# Binding around an aspartate loop: a nanobody against UPF0102 protein MED121_21795

One aspartate gives this site its character. It sits in a loop of the target, a negative charge between glutamine and threonine, beside a helix that offers leucines, an isoleucine and a lysine. A binder here has to deal with both charge and grease.

## The target and the starting nanobody

The target is UPF0102 protein MED121_21795 from an unclassified Marinomonas, and the sequence shown may be only one domain of it. The binder is a nanobody. Both are numbered sequentially along the chains shown, not by an antibody scheme.

Target: MLKIRTFLRQLTQKKQSFNKGQLAEEAAKVFLLSQKLSMIEQNFICKLGEIDLICLDNGVIVFVEVRYRQDNSRGSAAQSIHLGKQKKVIKAAQYWLLINHKQDTPIRFDAVLFDQVIDNEHLTWLKSAF

Starting binder: QVKLEESGGGSVQTGGSLRLTCAASGRTSSLSVMGWFRQAPGKEREFVSGIYLILDLPGYADSVKGRFTISRDNAKNTVDLQMNSLKPEDTAIYYCAAVDFRFLSVKLERFAYWGQGTQVTVSS

Computed backbone of the complex, before any changes:
Amino acid sequence: MLKIRTFLRQLTQKKQSFNKGQLAEEAAKVFLLSQKLSMIEQNFICKLGEIDLICLDNGVIVFVEVRYRQDNSRGSAAQSIHLGKQKKVIKAAQYWLLINHKQDTPIRFDAVLFDQVIDNEHLTWLKSAF
Amino acid sequence: QVKLEESGGGSVQTGGSLRLTCAASGRTSSLSVMGWFRQAPGKEREFVSGIYLILDLPGYADSVKGRFTISRDNAKNTVDLQMNSLKPEDTAIYYCAAVDFRFLSVKLERFAYWGQGTQVTVSS
């Protein structure tokens, strides 16, 4: 009985976390489009890493990391972007540039953070976050 | 900070070979490209060869393609330029150079780190 309730709670929390991640990415996409960026690609995955959003901003290719933080007791998400994650995002971006023949195009790495609520009022956009 | 040091320059006759080595030290994990430029007296610095570090993908200027080979040794943080079938017009100071991770380009203006240069002289 107790094991079943714990298991079901874990499945519900995992499903909710997955849905929130997707909602945050879509909310970030809508926000960035409203800021006149165009969308190149979403959810790029390769052996070297993954990139949430790839956008174009006035000739600059922008690789965007999207974070959602339901509890704001854990400090700044921008400062806490794990160094290992940064290296994987950078490697994935370089791979993407090579396979798309964009080696000479200016690039930038941004982050979009939602604190507690996934909406524009709780959104922080960090240009050149790393 | 990244420091680049070249070695292997010298004098050879036309048709000879030389191997240049560039050793990188410091924050080398921040680099996206390493490569070689050269400058002959009275001429502008020109691209010779470069390597994209993520996949070890080489690139060459047309004037050296087929004669020069760039390679990397990840364990030693070195990049070598094997120069074969050397010609008098290859005479120049050869500079090792590198690009920060925020760019993935072999254009001159993107190279932020430079070595001191090594002389290559090819006699008739």

No laboratory affinity measurements support anything below: the structures and the outcomes alike are computed predictions.

The aspartate is the target's Asp104. In the starting model, the binder's Ser105 hydrogen-bonded to it and Lys107 lay against it, both from CDR3. CDR3 also placed Leu104 on the target's Gln94, Leu97, Leu98 and Gln103, and Phe101 near Ile90 and Phe109. From CDR2, Tyr52, Ile54 and Leu55 covered more of the helix. Each variant below was compared with the template, meaning the best design so far.

## CDR2 and CDR3 over the helix

Note: Ile54 to Lys with Leu104 to Gly was expected to weaken the complex with the target, and by a wide margin. The template stayed as it was. Ile54 had rested on the target's Leu48, Lys91 and Gln94, and Leu104 on its leucines and glutamines; the variant gave no reliable placement for either new residue. A plausible reason is that lysine brought a positive charge close to Lys91 while glycine removed a greasy side chain, though the pair can't be separated.

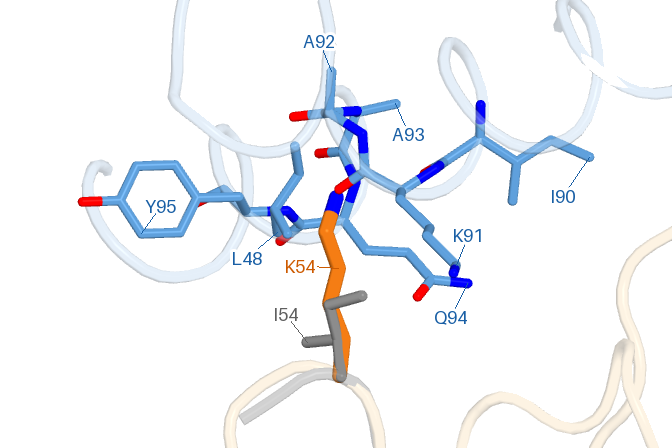
Ile54 to Lys, with the old side chain in gray, the new one in orange and target residues including Leu48, Lys91 and Gln94 in blue, laid onto the earlier design's pose. Here and below, any dashes link polar atoms that lie close in one sampled model; some don't hold up in repeat predictions, and the text doesn't count them.

Introducing Leu108 to Arg into the binder increased its predicted affinity for the target, so this edit was carried forward. Residue 108 is in CDR3, but neither the leucine nor the arginine held a steady contact with the target. The contacts therefore don't explain the gain.

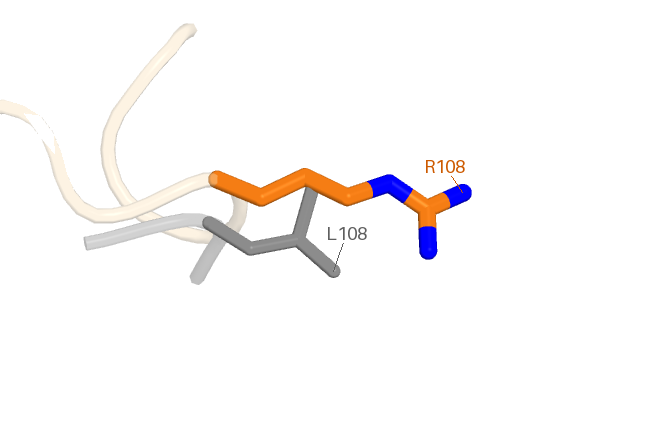
Leu108 to Arg in CDR3, with no target residue close enough to be drawn.

Phe101 to Met came next, and the variant was probably much looser than the template, according to the model. It was not kept. Phe101 had packed against the target's Ile90, Phe109 and Phe130, while the methionine could not be placed with confidence. Methionine is greasy too, so polarity doesn't account for the drop, and the contacts leave the cause open.

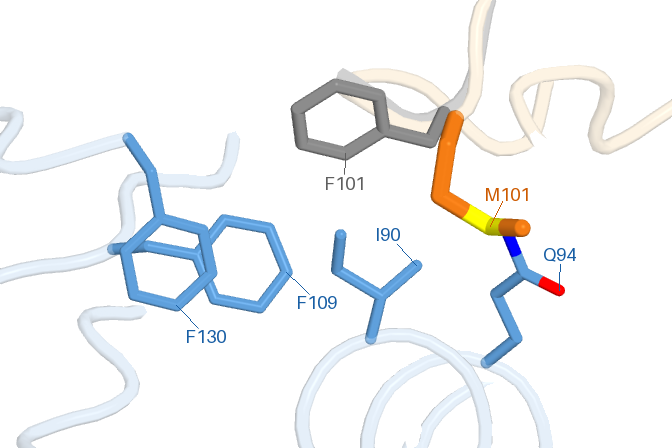
Phe101 to Met beside the target's Ile90, Gln94, Phe109 and Phe130, laid onto the earlier design's pose.

## Position 52, facing Leu98 and Gln103

For the Tyr52 to Arg variant, the interface with the target was predicted to bind far worse, and the template was unchanged. The CDR2 tyrosine had covered the target's Leu98 and Gln103. The model found no dependable position for the arginine, so there are no new contacts from which to read a reason.

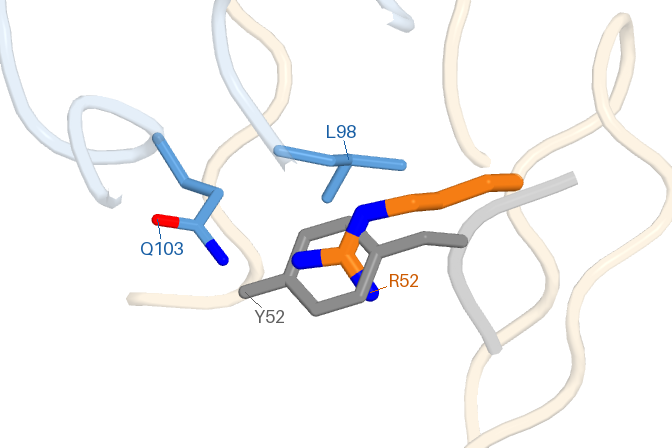
Tyr52 to Arg near the target's Leu98 and Gln103.

Here's what Tyr52 to Pro did to this binder: it lowered the predicted affinity sharply, and the tyrosine stayed. The same contacts with the target's Leu98 and Gln103 were at stake, and again no trustworthy pose emerged. Proline is small and stiffens the backbone, so it probably could not replace tyrosine's broad surface.

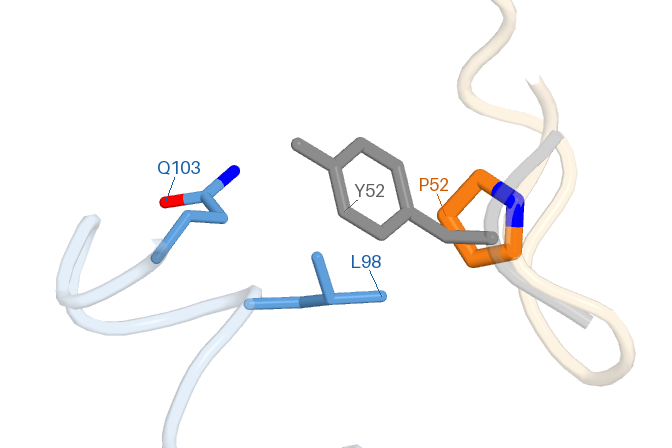
Tyr52 to Pro near the target's Leu98 and Gln103, laid onto the earlier design's pose.

## CDR3 between Ile90 and Asp104

With Phe101 to Met and Val106 to Phe introduced together, the model showed tighter binding, and both edits joined the template. Met101 kept the contact with the target's Ile90 but gave up Phe109 and Phe130. Val106 had only grazed Asp104, and Phe106 had no steady contact. Elsewhere, the binder's Arg102 gained a backbone-to-backbone hydrogen bond with the target's Ile107, Leu55 reached Gln94 and Phe103 reached Thr105, while Tyr52 and Ile54 lost some packing. Methionine alone had fared far worse on this same template, so the gain seems to have needed Phe106; whether Phe106 would suffice by itself was not tested.

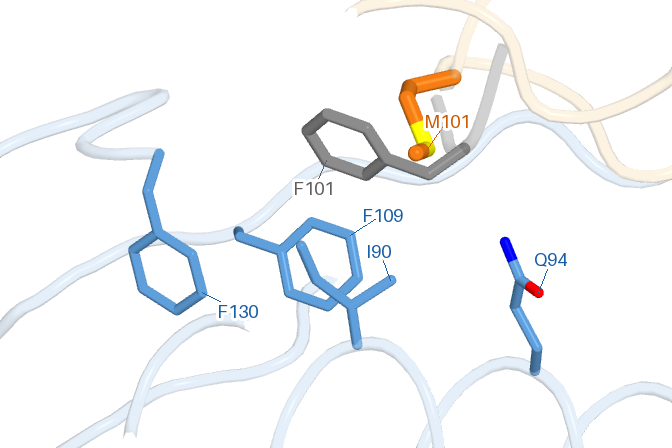
Phe101 to Met beside the target's Ile90, Gln94, Phe109 and Phe130.

Note: Leu55 to Phe with Ser105 to Thr was expected to weaken the complex with the target severely, and neither edit was kept. Leu55 had packed on the target's Gln94 and Leu98, and Ser105 had hydrogen-bonded to Asp104. Neither replacement settled into a believable pose. Threonine keeps serine's hydroxyl, whereas phenylalanine is much bulkier than leucine, so crowding at 55 is one possible reason, but the pair doesn't prove it.

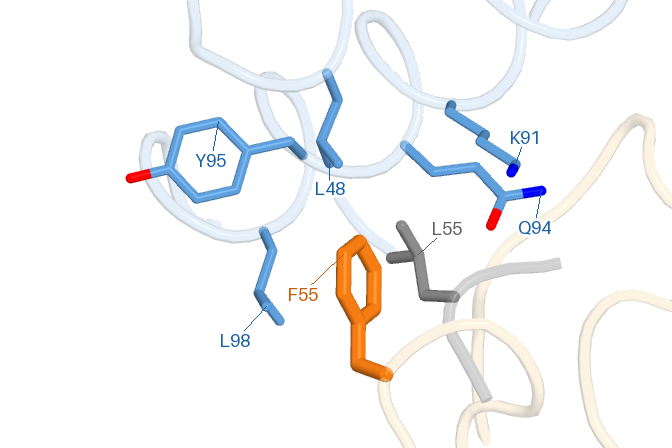
Leu55 to Phe among the target's Leu48, Lys91, Gln94, Tyr95 and Leu98.

Introducing Tyr52 to Arg and Ser105 to Thr into the binder increased its predicted affinity for the target, and both were carried forward. Arg52 held the contact with the target's Leu98. Ser105's hydrogen bond to Asp104 gave way to a backbone-to-backbone one between Thr105 and Gln103, with Thr105 packing on both target residues. Phe103 also gained Asp104 and Leu104 gained Gln103, while Arg110 lost a hydrogen bond to Asp104's backbone. Threonine's extra bulk may have helped it cover Gln103. Credit belongs to the pair, since Arg52 had done badly alone on an earlier template.

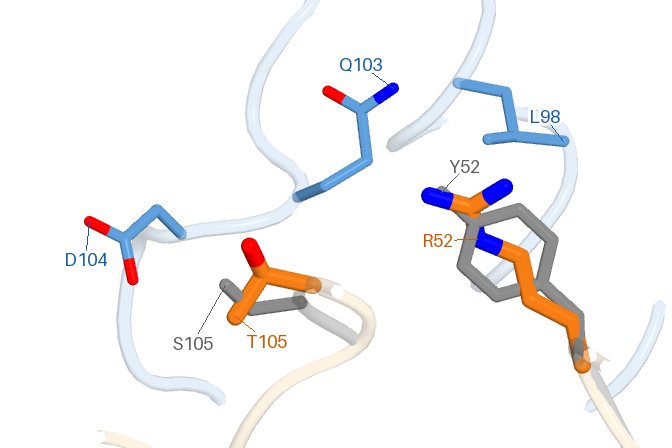
Tyr52 to Arg and Ser105 to Thr near the target's Leu98, Gln103 and Asp104.

## Leu55 and its CDR3 neighbors

Leu55 to Phe with Arg108 to Glu was probably far looser than the template, by the model's estimate, and was dropped. Phe55 packed on the target's Leu48, Gln94, Tyr95 and Leu98, losing Lys91 but touching more residues than the leucine had. Met101 and Thr105 also gained hydrogen bonds, to Gln94 and Asp104. Against that, Arg52 came off Leu98, Ile54 came off Gln94, and Arg102 lost its backbone bond with Ile107. The larger ring may have displaced its neighbors, but residue 108 also switched charge without touching the target, so the cause stays uncertain.

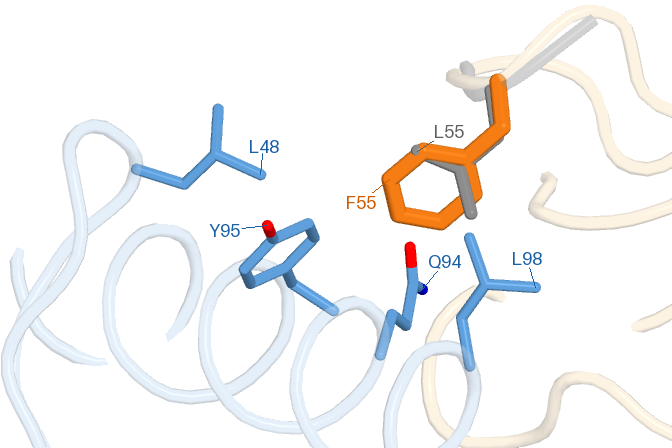
Leu55 to Phe beside the target's Leu48, Gln94, Tyr95 and Leu98, with the old binder laid onto the new pose.

For the variant with Arg102 to Tyr and Leu104 to Tyr, the interface with the target was predicted to bind far worse, so the template stood. Arg102 had shared a backbone-to-backbone hydrogen bond with the target's Ile107. Leu104 had one with Gln103, besides packing on Gln94, Leu97, Leu98 and Gln103. Neither tyrosine could be placed reliably. Two bulky rings may have been too much for this stretch of CDR3, though the edits were not tested apart.

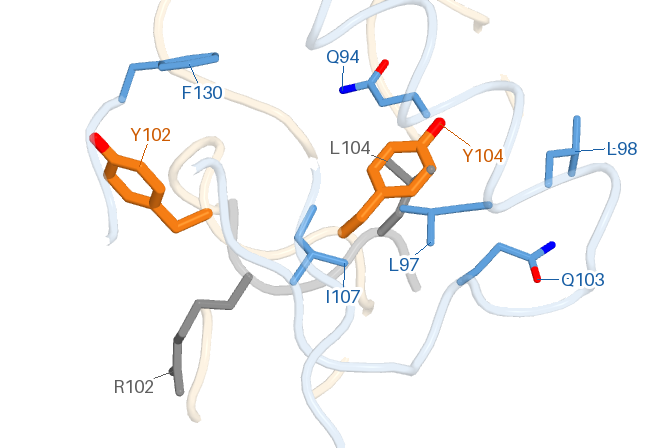
Arg102 to Tyr and Leu104 to Tyr near target residues including Leu97, Leu98, Gln103 and Ile107.

Here's what Arg52 to Tyr and Met101 to Phe did to this binder: together they lowered its predicted affinity, and neither was kept. Tyr52 touched the target's Leu98 and Gln103, and Phe101 regained Phe109 and Phe130 alongside Ile90. But the whole pose shifted. Ile54 and Leu55 picked up some helix contacts, while Leu55 lost Gln94, Phe103 lost Asp104 and Arg102 lost its bond with Ile107. The new aromatic packing perhaps did not repay those losses.

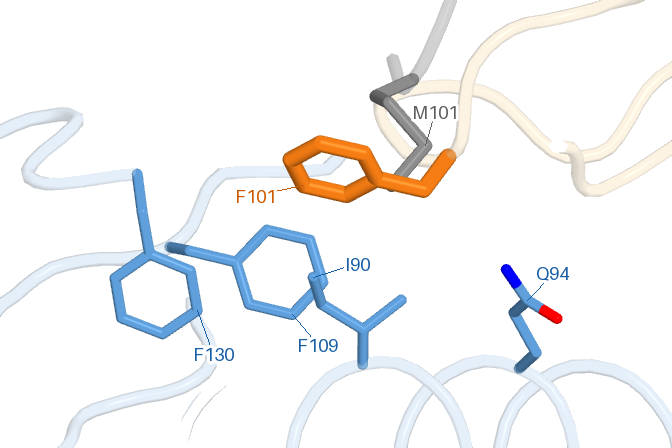
Met101 to Phe beside the target's Ile90, Gln94, Phe109 and Phe130.

With Leu55 to Tyr introduced, what the model showed was much looser binding, and the leucine stayed. It had packed on the target's Lys91, Gln94 and Leu98; the tyrosine had no dependable pose. This edit was made alone, so the drop belongs to it. Tyrosine is larger and carries a polar hydroxyl, either of which may suit this spot poorly.

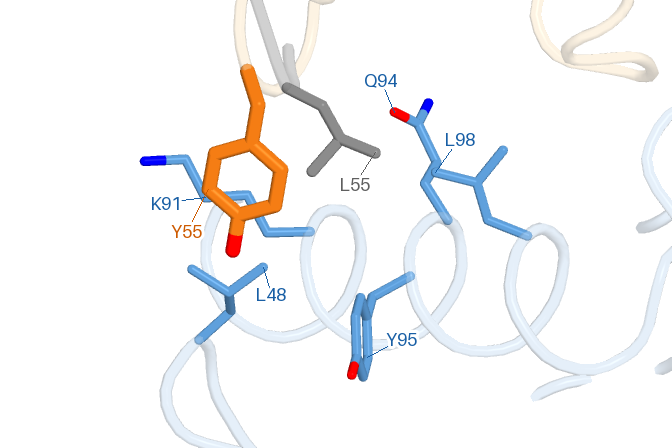
Leu55 to Tyr among the target's Leu48, Lys91, Gln94, Tyr95 and Leu98, laid onto the earlier design's pose.

## The rest of CDR3, with Leu55 again

Note: Asp100 to Gly was expected to leave the complex with the target about unchanged, and it was not carried forward. Neither the aspartate, near the start of CDR3, nor the glycine steadily touched the target. That probably explains why losing the charge and side chain mattered so little.

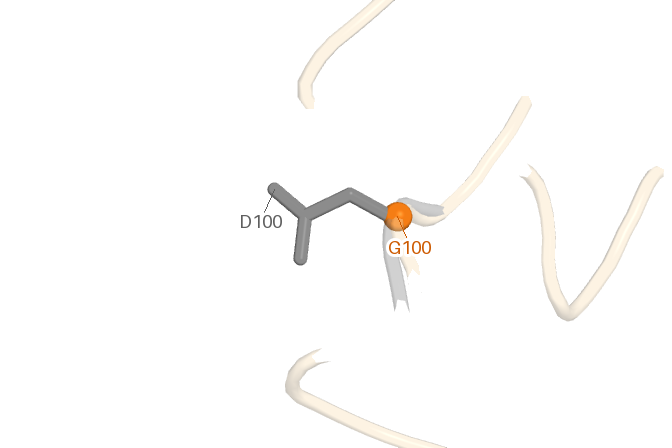
Asp100 to Gly in CDR3, with no target residue close enough to be drawn.

Introducing Leu55 to Met and Phe103 to Tyr into the binder decreased its predicted affinity for the target, and the template kept its leucine and phenylalanine. Met55 exchanged the target's Lys91 for Tyr95 while holding Gln94 and Leu98. Tyr103 matched Phe103's packing on Asp104, Thr105 and Pro106. Thr105, however, lost its backbone bond with Gln103, which may be part of the cost; the contacts don't show which edit was responsible.

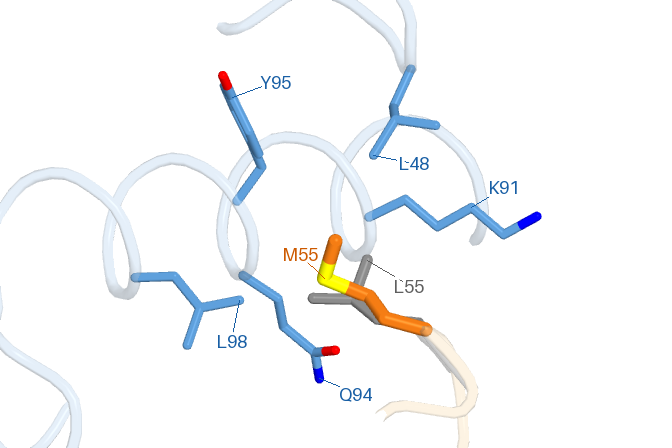
Leu55 to Met among the target's Leu48, Lys91, Gln94, Tyr95 and Leu98.

Leu104 to Asn was probably far looser than the template, the model indicated, and was rejected. Leu104 had packed on the target's Gln94, Leu97, Leu98 and Gln103, and the asparagine found no trusted position there. As a lone edit, it ties the loss to this residue. Asparagine is shorter and polar, likely a poor partner for two leucines.

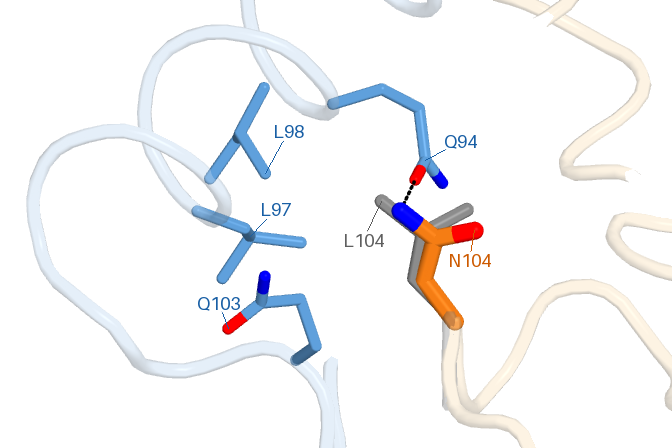
Leu104 to Asn near the target's Gln94, Leu97, Leu98 and Gln103.

For the variant with Arg52 to Glu and Leu55 to Ser, the interface with the target was predicted to bind far worse, and neither edit survived. Both original side chains had packed on the target's Leu98, and Leu55 had also covered Lys91 and Gln94. No convincing pose was found for the replacements. Serine offers little greasy surface, which may have hurt, but the reversed charge at 52 arrived with it.

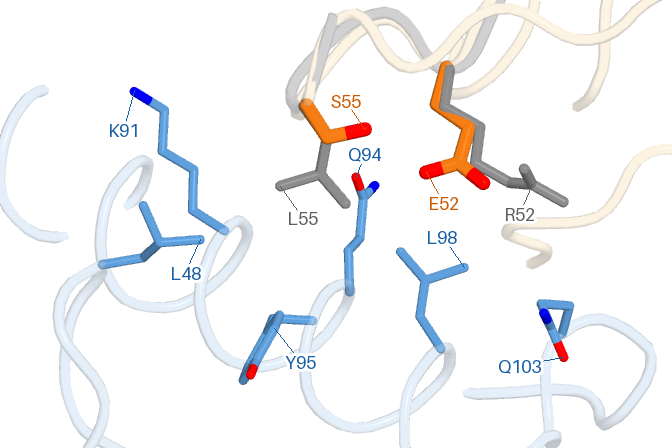
Arg52 to Glu and Leu55 to Ser near target residues including Lys91, Gln94, Leu98 and Gln103, laid onto the earlier design's pose.

Here's what Arg102 to Lys and Leu104 to Gln did to this binder: they lowered its predicted affinity by a large margin, and the template held. Lys102 kept the backbone bond with the target's Ile107 and added packing on Pro106. Gln104 gained a hydrogen bond to Gln94 and kept its backbone bond with Gln103, but no longer packed on Leu98. Arg52 and Leu55 left Leu98 too, and Thr105 lost its backbone bond with Gln103. One new polar contact probably could not make up for uncovering that leucine.

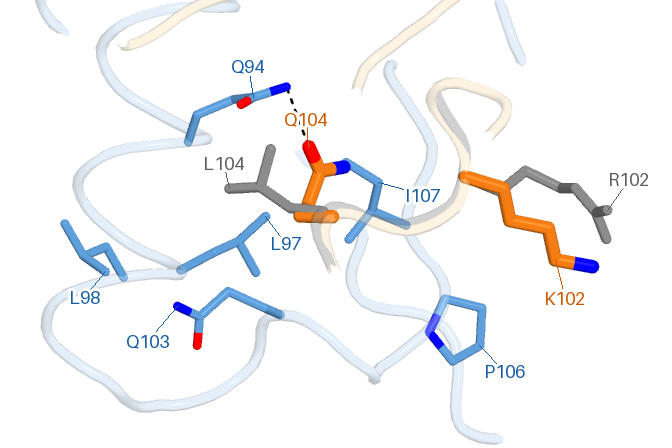
Arg102 to Lys and Leu104 to Gln near target residues including Gln94, Leu97, Leu98, Pro106 and Ile107.

## The final complex

The overall best was the design carrying Tyr52 to Arg, Phe101 to Met, Ser105 to Thr, Val106 to Phe and Leu108 to Arg. It was predicted to bind far better than the start, with a confidently modelled interface. In it, Lys107 and Arg110 both form salt bridges with the target's Asp104.

Final binder: QVKLEESGGGSVQTGGSLRLTCAASGRTSSLSVMGWFRQAPGKEREFVSGIRLILDLPGYADSVKGRFTISRDNAKNTVDLQMNSLKPEDTAIYYCAAVDMRFLTFKRERFAYWGQGTQVTVSS

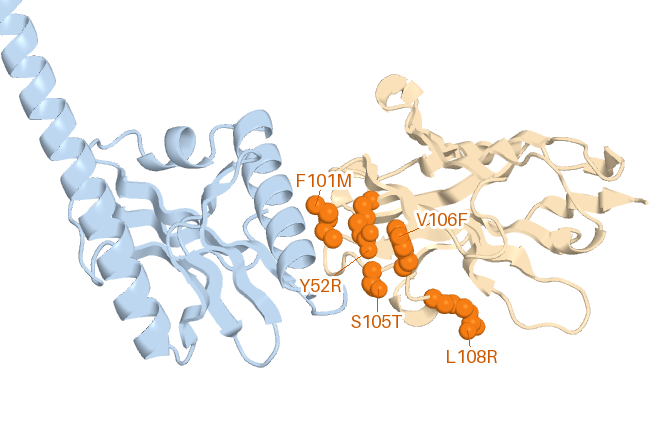
The whole final complex, with the target in pale blue, the binder in pale orange and the side chains that differ from the start as orange spheres.

## What this target wants from a binder

The predictions favor a greasy CDR2 and CDR3 surface over the helix, centered on the target's Leu98. Leucine looks best at binder positions 55 and 104. Tyrosine at 55 and asparagine at 104 each did badly alone, and every other replacement there lost as part of a pair. Ile54 also belongs to this surface, though its only test, as lysine, came with a second edit.

Around Asp104, the predictions favor positive charge from Lys107 and Arg110, although neither was varied. Threonine at 105 and phenylalanine at 103 pack alongside, but the evidence for each comes from paired edits. Arg102 contributes through its backbone, so its side chain preference remains unclear.

Some choices depend on their surroundings. Methionine at 101 was favored only with phenylalanine at 106, and arginine at 52 only with threonine at 105, on a later template than the one where it failed alone. Proline at 52 is best avoided, and glutamate there is doubtful. Arginine at 108 was favored over leucine without touching the target, while position 100 appears tolerant. Above all, the predictions advise against trading greasy cover on Leu98 for a new polar contact.